Biochemist: This site on a helix-turn-helix transcriptional regulator mixes greasy helical surfaces with charged side chains and polar loops. How does a 75-residue minibinder cover the first while satisfying the rest?

The target: MKTATMRSACPISCTLDVLGDKWSLLIMRDLLLFGTNSFGEFLLSDEKIARNILADRLEVLVKEAFIVKEVSPDNKSKFLYYPTKKGVDLVPMLLQLAAWSQKHNPSCKPKKEVAAYTDSKGKAMRDLKKRIRQ

The starting binder: MSLKEQILEILDELEERFKGDPRKYDTFVVFSILIVDRRKDNLEKALRLLKELGDMVEEGSAEAQREMHKKIKAQ

Predicted complex (target, then binder):
């Protein structure tokens, strides 16, 4: 069974029942922060998600209303994925996960697409403007 | 005024506009970075998308965000 089972009423536990696997938050990261929205693009992640696992997790994320699946207007055999309001609400949580890990694990070096979110949004904007000036 | 200068000017304007609303500020930051870094090879498109970003952030709906994602991915 791939649908989450409620183990308790604790909100942290409820979140883990749905998003506590190794892949769901990475798929949401790719969608929300990297602009990835097709199956083939998700397969290119640095974490190298297996095809069957990706298909399963995308199905769960659709069922749980984090994302919607649409037929591509340019290719009727291709599906595109887009976030819902519930999915977009994950952005602050993803930023806090990255910030915590970078602070406590010296081996974590975020990519520039994520690095902007590790300390504060103000720093993120300063760094972006600096990159534009270069 | 150069494209880079126009982009910096719009970013400054939008940052000032949304700094008082933490949720809108978060959305502004995320999409600004996505637009600029994803479209760094096409600053004209990045500028065009940033000009639309203010209205998207102000509306704040999932539909508006989805439409912006589509525009960022489009050629």
């Amino acid at each position: 069974m791939k649908t989450a089972t409620m183990r308790s009423a604790c909100p942290i536990s409820c979140t883990l029942d749905v998003l506590g696997d190794k892949w769901s938050l990475l798929i949401m990261r790719d969608l929300l922060l990297f602009g990835t929205n097709s199956f083939g693009e998700f397969l290119l992640s640095d974490e190298k998600i297996a095809r069957n696992i990706l298909a399963d997790r995308l199905e769960v994320l659709v069922k749980e209303a984090f994302i919607v699946k649409e037929v591509s207007p340019d290719n009727k055999s291709k599906f595109l994925y887009y976030p819902t309001k519930k999915g977009v609400d994950l952005v602050p949580m993803l930023l806090q996960l990255a910030a915590w890990s970078q602070k406590h694990n010296p081996s974590c070096k975020p990519k520039k697409e994520v690095a902007a979110y590790t300390d504060s949004k103000g720093k993120a904007m300063r760094d972006l403007k600096k990159r534009i000036r270069q | 005024m150069s494209l880079k200068e126009q982009i910096l000017e719009i970013l400054d304007e939008l940052e000032e506009r949304f700094k008082g609303d933490p949720r809108k500020y978060d959305t502004f930051v995320v999409f600004s970075i996505l637009i600029v870094d994803r479209r760094k090879d096409n600053l004209e498109k990045a500028l065009r998308l940033l000009k639309e970003l203010g209205d998207m952030v102000e509306e704040g709906s999932a539909e508006a965000q989805r439409e912006m994602h589509k525009k960022i991915k489009a050629q």

Structural biologist: Its helices 1 and 2 lie against target M125 to I132, and helix 4 runs past target Y82 to V88. Every structure and binding outcome here is computed from modelled interfaces, not measured.

Biochemist: The I7V/Y25L/F28L mutant and the starting design have about equal predicted affinity. True or false?

Structural biologist: True. Binder position 7 still grazes target I132, and L25 keeps the tyrosine's contact with target K121. L28 loses the phenylalanine's packing on target M125, apparently tolerably. We keep the starting design as the current lead.

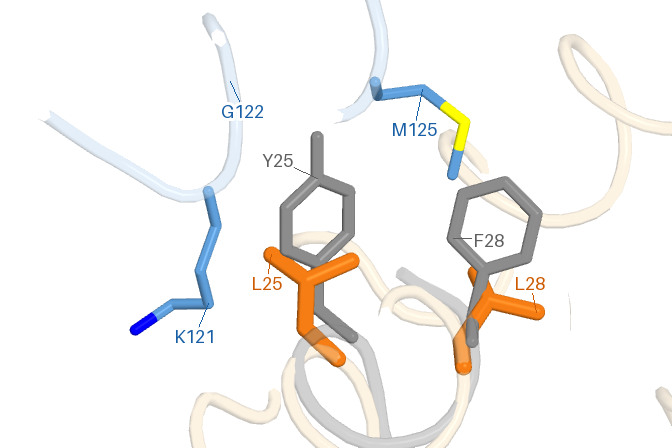
Y25L and F28L near target K121 and M125, with old side chains gray, new ones orange and target residues blue. Here and below, any dashes link polar atoms that lie close in one sampled model; the text counts only contacts that most of the models share.

Biochemist: Does E15K/H69S/K73R reduce predicted affinity?

Structural biologist: Yes, it seems to, and no reliable pose emerges. In the current lead, binder E15 pairs with target K129, H69 rests on target P83, and K73 engages target G35, N37 and E41. No single edit can be blamed.

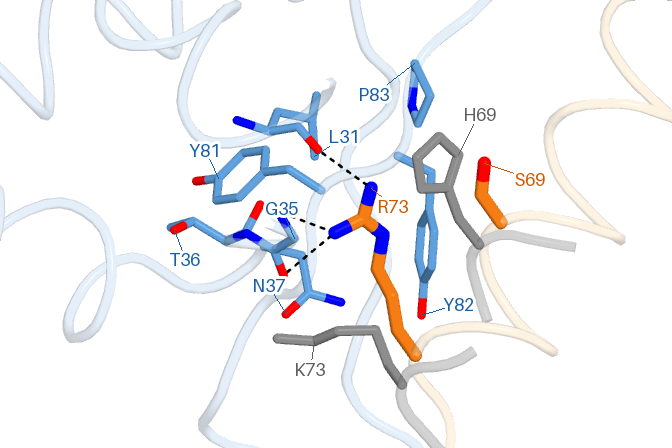
K73R and H69S near target G35, N37 and P83.

Biochemist: What happens to predicted affinity with K70R?

Structural biologist: It holds steady. Arginine, also long and positive, reproduces lysine's salt bridge to target E70 and its packing on target Y82. The current lead stays.

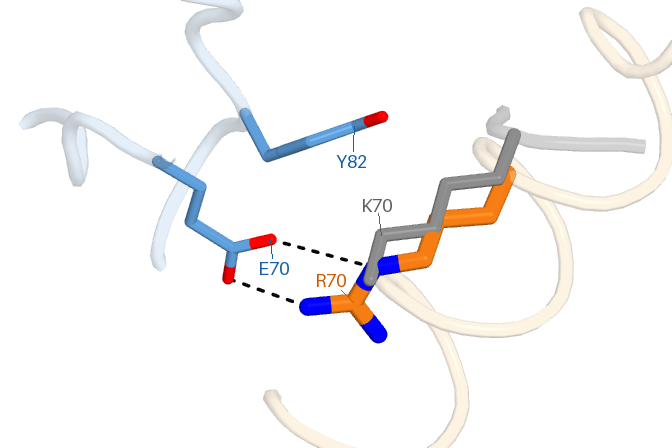
K70R with target E70 and Y82.

Biochemist: Is V30I likely to reinforce the interaction?

Structural biologist: Yes, the prediction improves, making this the current lead. In helix 2, valine touches target L33 and Y117, whereas isoleucine touches L33 and V91. Its extra carbon probably fills this hydrophobic patch better.

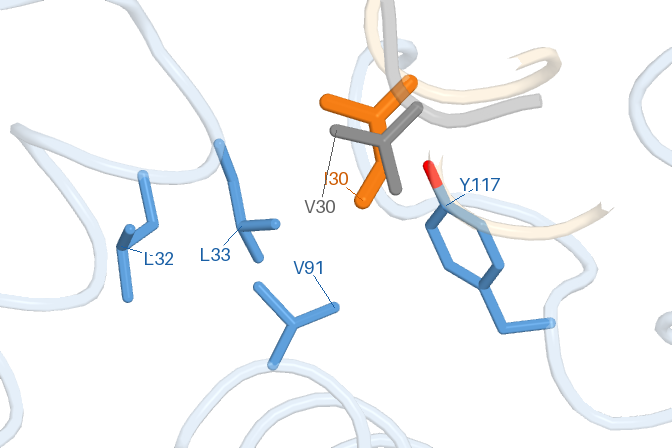
V30I among target L33, V91 and Y117.

Biochemist: Is F28K/R38W expected to bind less well than the current lead?

Structural biologist: Yes, less well, and its placement is uncertain. It puts a charge where binder F28 meets target M125 and removes binder R38's salt bridge to target E41. Either could matter.

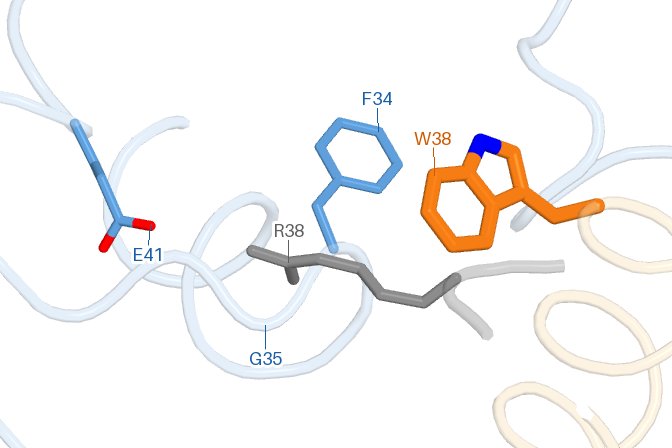
R38W, laid onto the earlier pose, near target F34, G35 and E41.

Biochemist: Briefly, how does L34K change modelled binding?

Structural biologist: It erodes it, leaving no trustworthy pose. Binder L34 lies against target F34, and a charged amine is presumably a poor partner for that nonpolar contact.

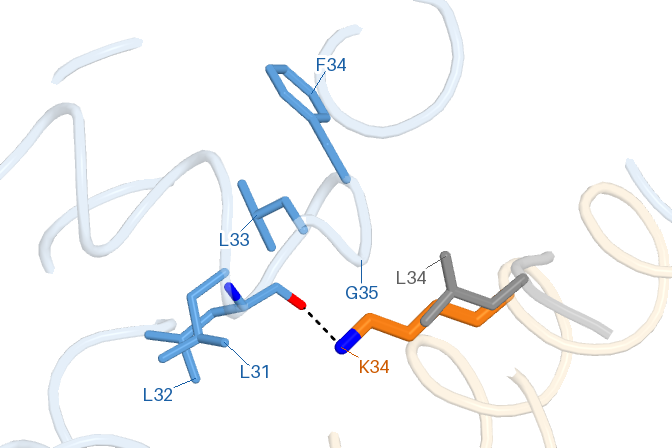
L34K near target L33 and F34.

Biochemist: K73T matches the current lead in predicted binding. True or false?

Structural biologist: False, it is worse. Threonine touches target G35 and still hydrogen-bonds to target N37, but loses lysine's links to the G35 backbone and target E41. It may be too short to offer much packing in exchange.

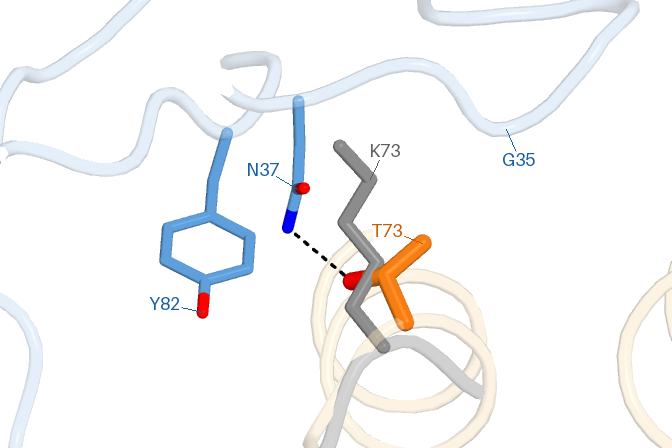
K73T near target G35 and N37, with the old binder laid onto the new pose.

Biochemist: Does E13R/D26E lower computed affinity?

Structural biologist: No, it rises sharply, and this becomes the current lead. Binder D26 only brushes target L95, while the longer E26 packs against it; binder L34 also gains target G35. Position 13 has no steady target contact either way. The added reach may help, but the edits aren't separated.

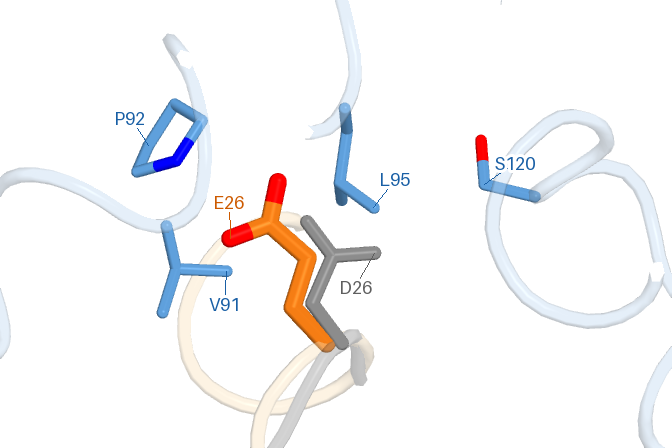
D26E near target V91, P92 and L95.

Biochemist: Describe the predicted effect of L8E.

Structural biologist: Predicted affinity falls. In helix 1, leucine nestles against target K129, I132 and R133. Glutamate loses K129 and gains a salt bridge to R133, which apparently cannot replace a hydrophobic side chain here.

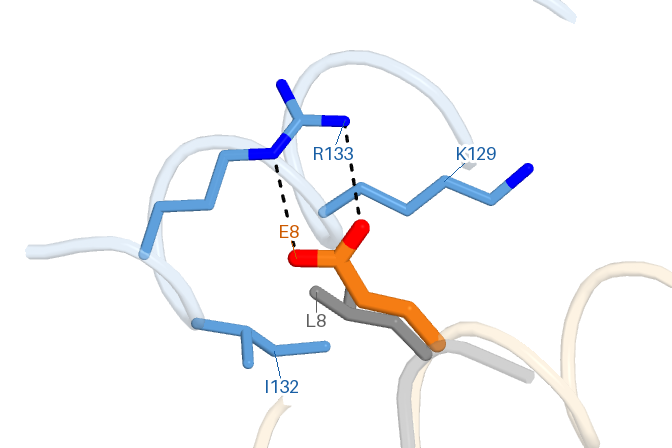
L8E with target K129, I132 and R133.

Biochemist: Should we expect R66Q to strengthen the interaction?

Structural biologist: No, it likely undermines it. Arginine pairs with target E70 and leans on target Y82; glutamine instead hydrogen-bonds to the target P83 backbone. Lost charge and reach may explain this, though contacts shift elsewhere too.

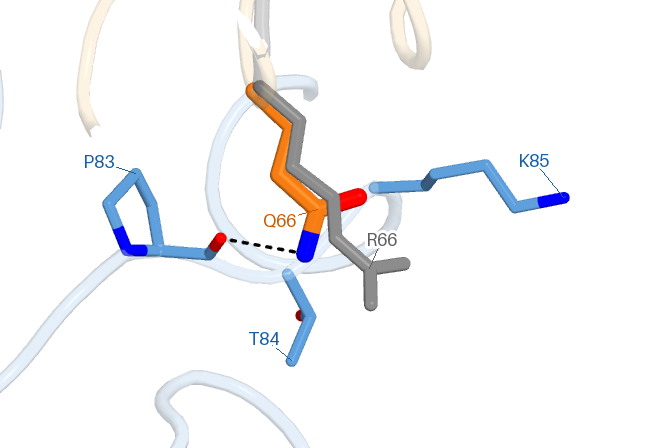
R66Q near target P83, T84 and K85, with the old binder laid onto the new pose.

Biochemist: Is R38K/K70R/K73L predicted to bind less well?

Structural biologist: No, better, so all three edits enter the current lead. Binder L73 gives up lysine's salt bridge to target E41 but packs on target G35, N37 and Y82, with a backbone hydrogen bond to N37. Binder K38 retains the arginine's pairing with E41 and trades a hydrogen bond to the target F34 backbone for bonds to G35 and N37. Binder R70 preserves the lysine's contacts. Positions 38 and 73 plausibly divide the polar and nonpolar work, but neither edit is isolated.

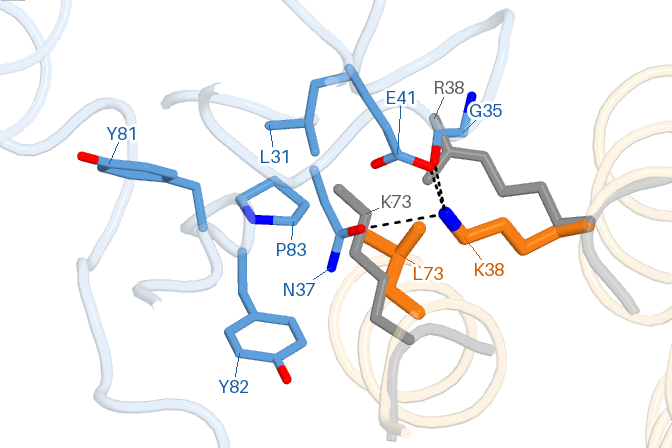
K73L and R38K near target G35, N37, E41 and Y82, with the old binder laid onto the new pose.

Biochemist: What does L8A/L73M/Q75N do to modelled binding?

Structural biologist: It erodes it severely. Binder A8 merely skims target R133, losing leucine's packing. M73 keeps the same neighbours but loses the backbone bond to target N37, and N75 swaps target L80 for a hydrogen bond to target D74. Shrinking position 8 is a plausible but unproven cause.

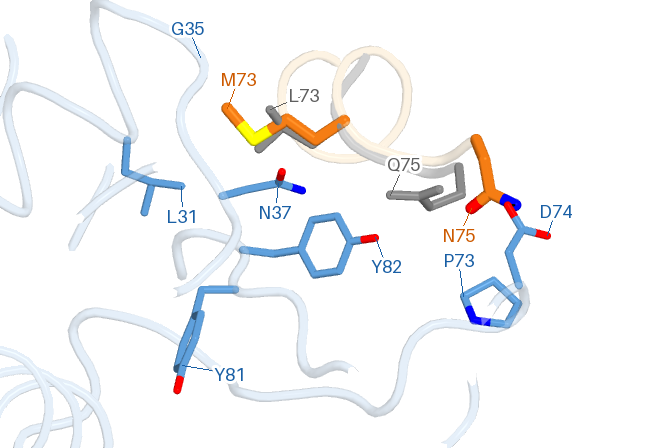
L73M and Q75N near target N37, D74 and Y82.

Biochemist: True or false: L11P and the current lead are predicted to bind about equally.

Structural biologist: False, the mutant is worse. Leucine packs against target M125, which proline hardly reaches. Proline also lacks a backbone NH and may distort helix 1.

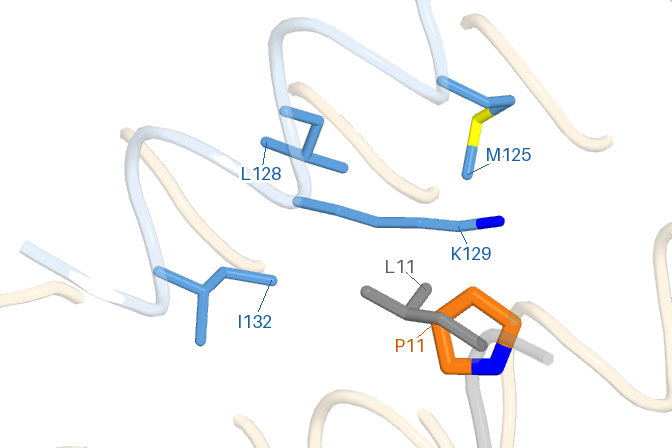
L11P near target M125 and L128.

Biochemist: Does E15K alone reduce predicted affinity?

Structural biologist: No, it seems steady, although lysine loses glutamate's packing on target M125 and salt bridge to target K129. That pair looks dispensable, hinting that the earlier E15K/H69S/K73R mutant suffered from its helix 4 edits. The current lead keeps E15.

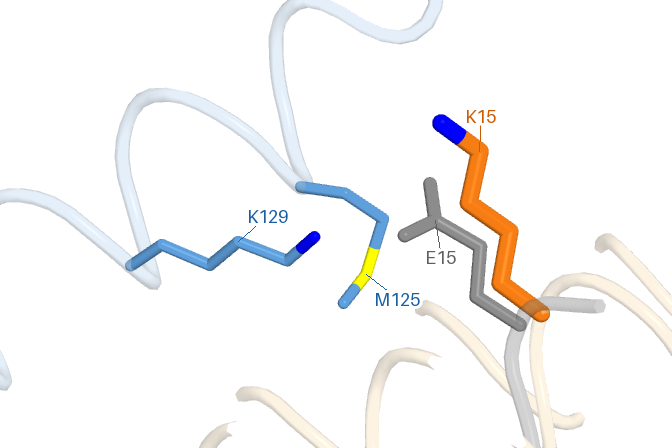
E15K near target M125 and K129.

Biochemist: How does computed affinity respond to L73F?

Structural biologist: It falls steeply. The ring keeps target G35 but leaves N37 and Y82 for L32 and L33, and binder K38 loses its bond to the G35 backbone. Phenylalanine is probably too bulky for leucine's niche.

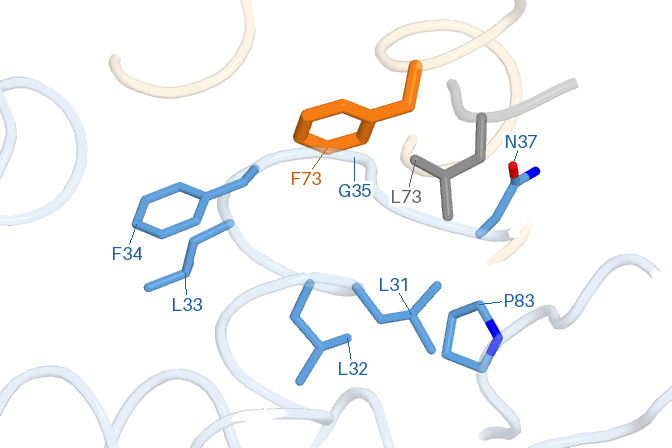
L73F near target L32, L33, G35 and N37.

Biochemist: Is Y25F likely to reinforce the interaction?

Structural biologist: No, it is likely unchanged, and we keep tyrosine. That residue just grazes target G122 and M125, while phenylalanine rests on target K121. The hydroxyl seems unimportant.

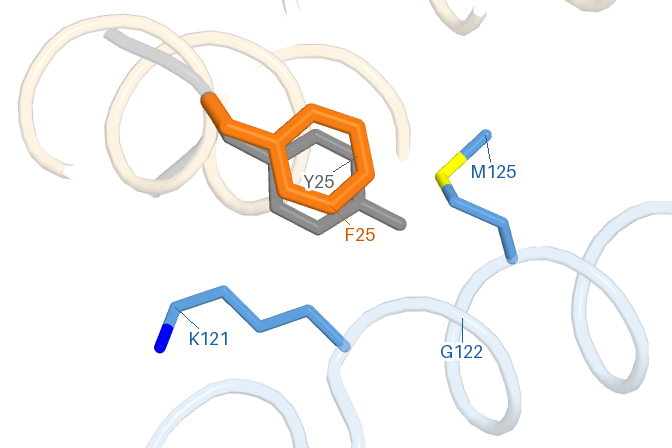
Y25F near target K121, G122 and M125.

Biochemist: Is H69Y expected to bind less well than the current lead?

Structural biologist: No, better, so it is carried forward. Tyrosine retains histidine's packing on target L32 and P83, adds target V88, and hydrogen-bonds to the L32 backbone. A larger ring with a polar tip seems to suit this mixed surface.

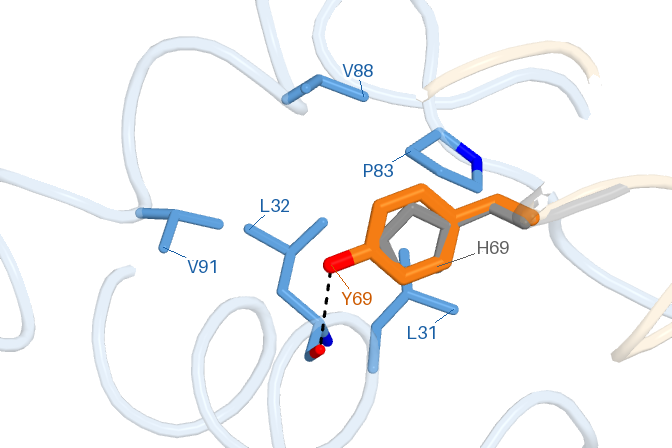
H69Y among target L32, P83 and V88.

Biochemist: Which design is best overall?

Structural biologist: That last mutant, carrying E13R/D26E/V30I/R38K/H69Y/K70R/K73L. It is predicted to bind far better than the start, with a confidently modelled interface.

Its sequence: MSLKEQILEILDRLEERFKGDPRKYETFVIFSILIVDKRKDNLEKALRLLKELGDMVEEGSAEAQREMYRKILAQ

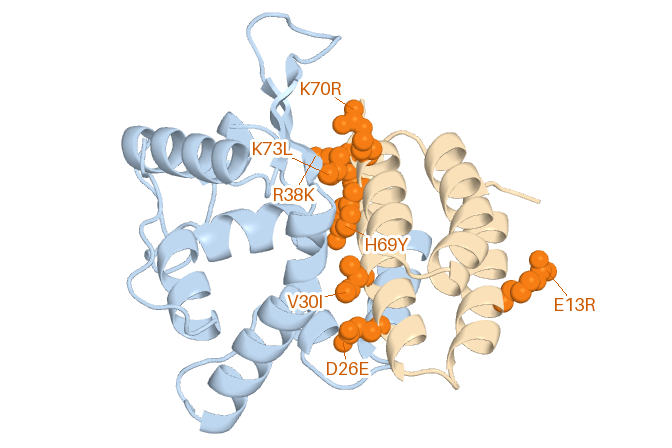
The final complex, with the target pale blue, the binder pale orange and side chains that differ from the start as orange spheres.

Biochemist: So what does this target want from a binder?

Structural biologist: The predictions favor well-fitted hydrophobic side chains: binder L8 and L11 against the target helix bearing M125 and I132, I30 and L34 against target L33 and F34, and L73 beside target N37 and Y82. They favor tyrosine at binder 69, which both packs and hydrogen-bonds, arginine over glutamine at 66, and either arginine or lysine at 70, facing target E70. Binder E26 on target L95 and K38 on target E41 belong to improved designs, though they, like L73, arrive with other edits.

Binder positions 15 and 25 look tolerant. The predictions argue against glutamate at 8, proline at 11, lysine at 34, and either short threonine or bulky phenylalanine at 73.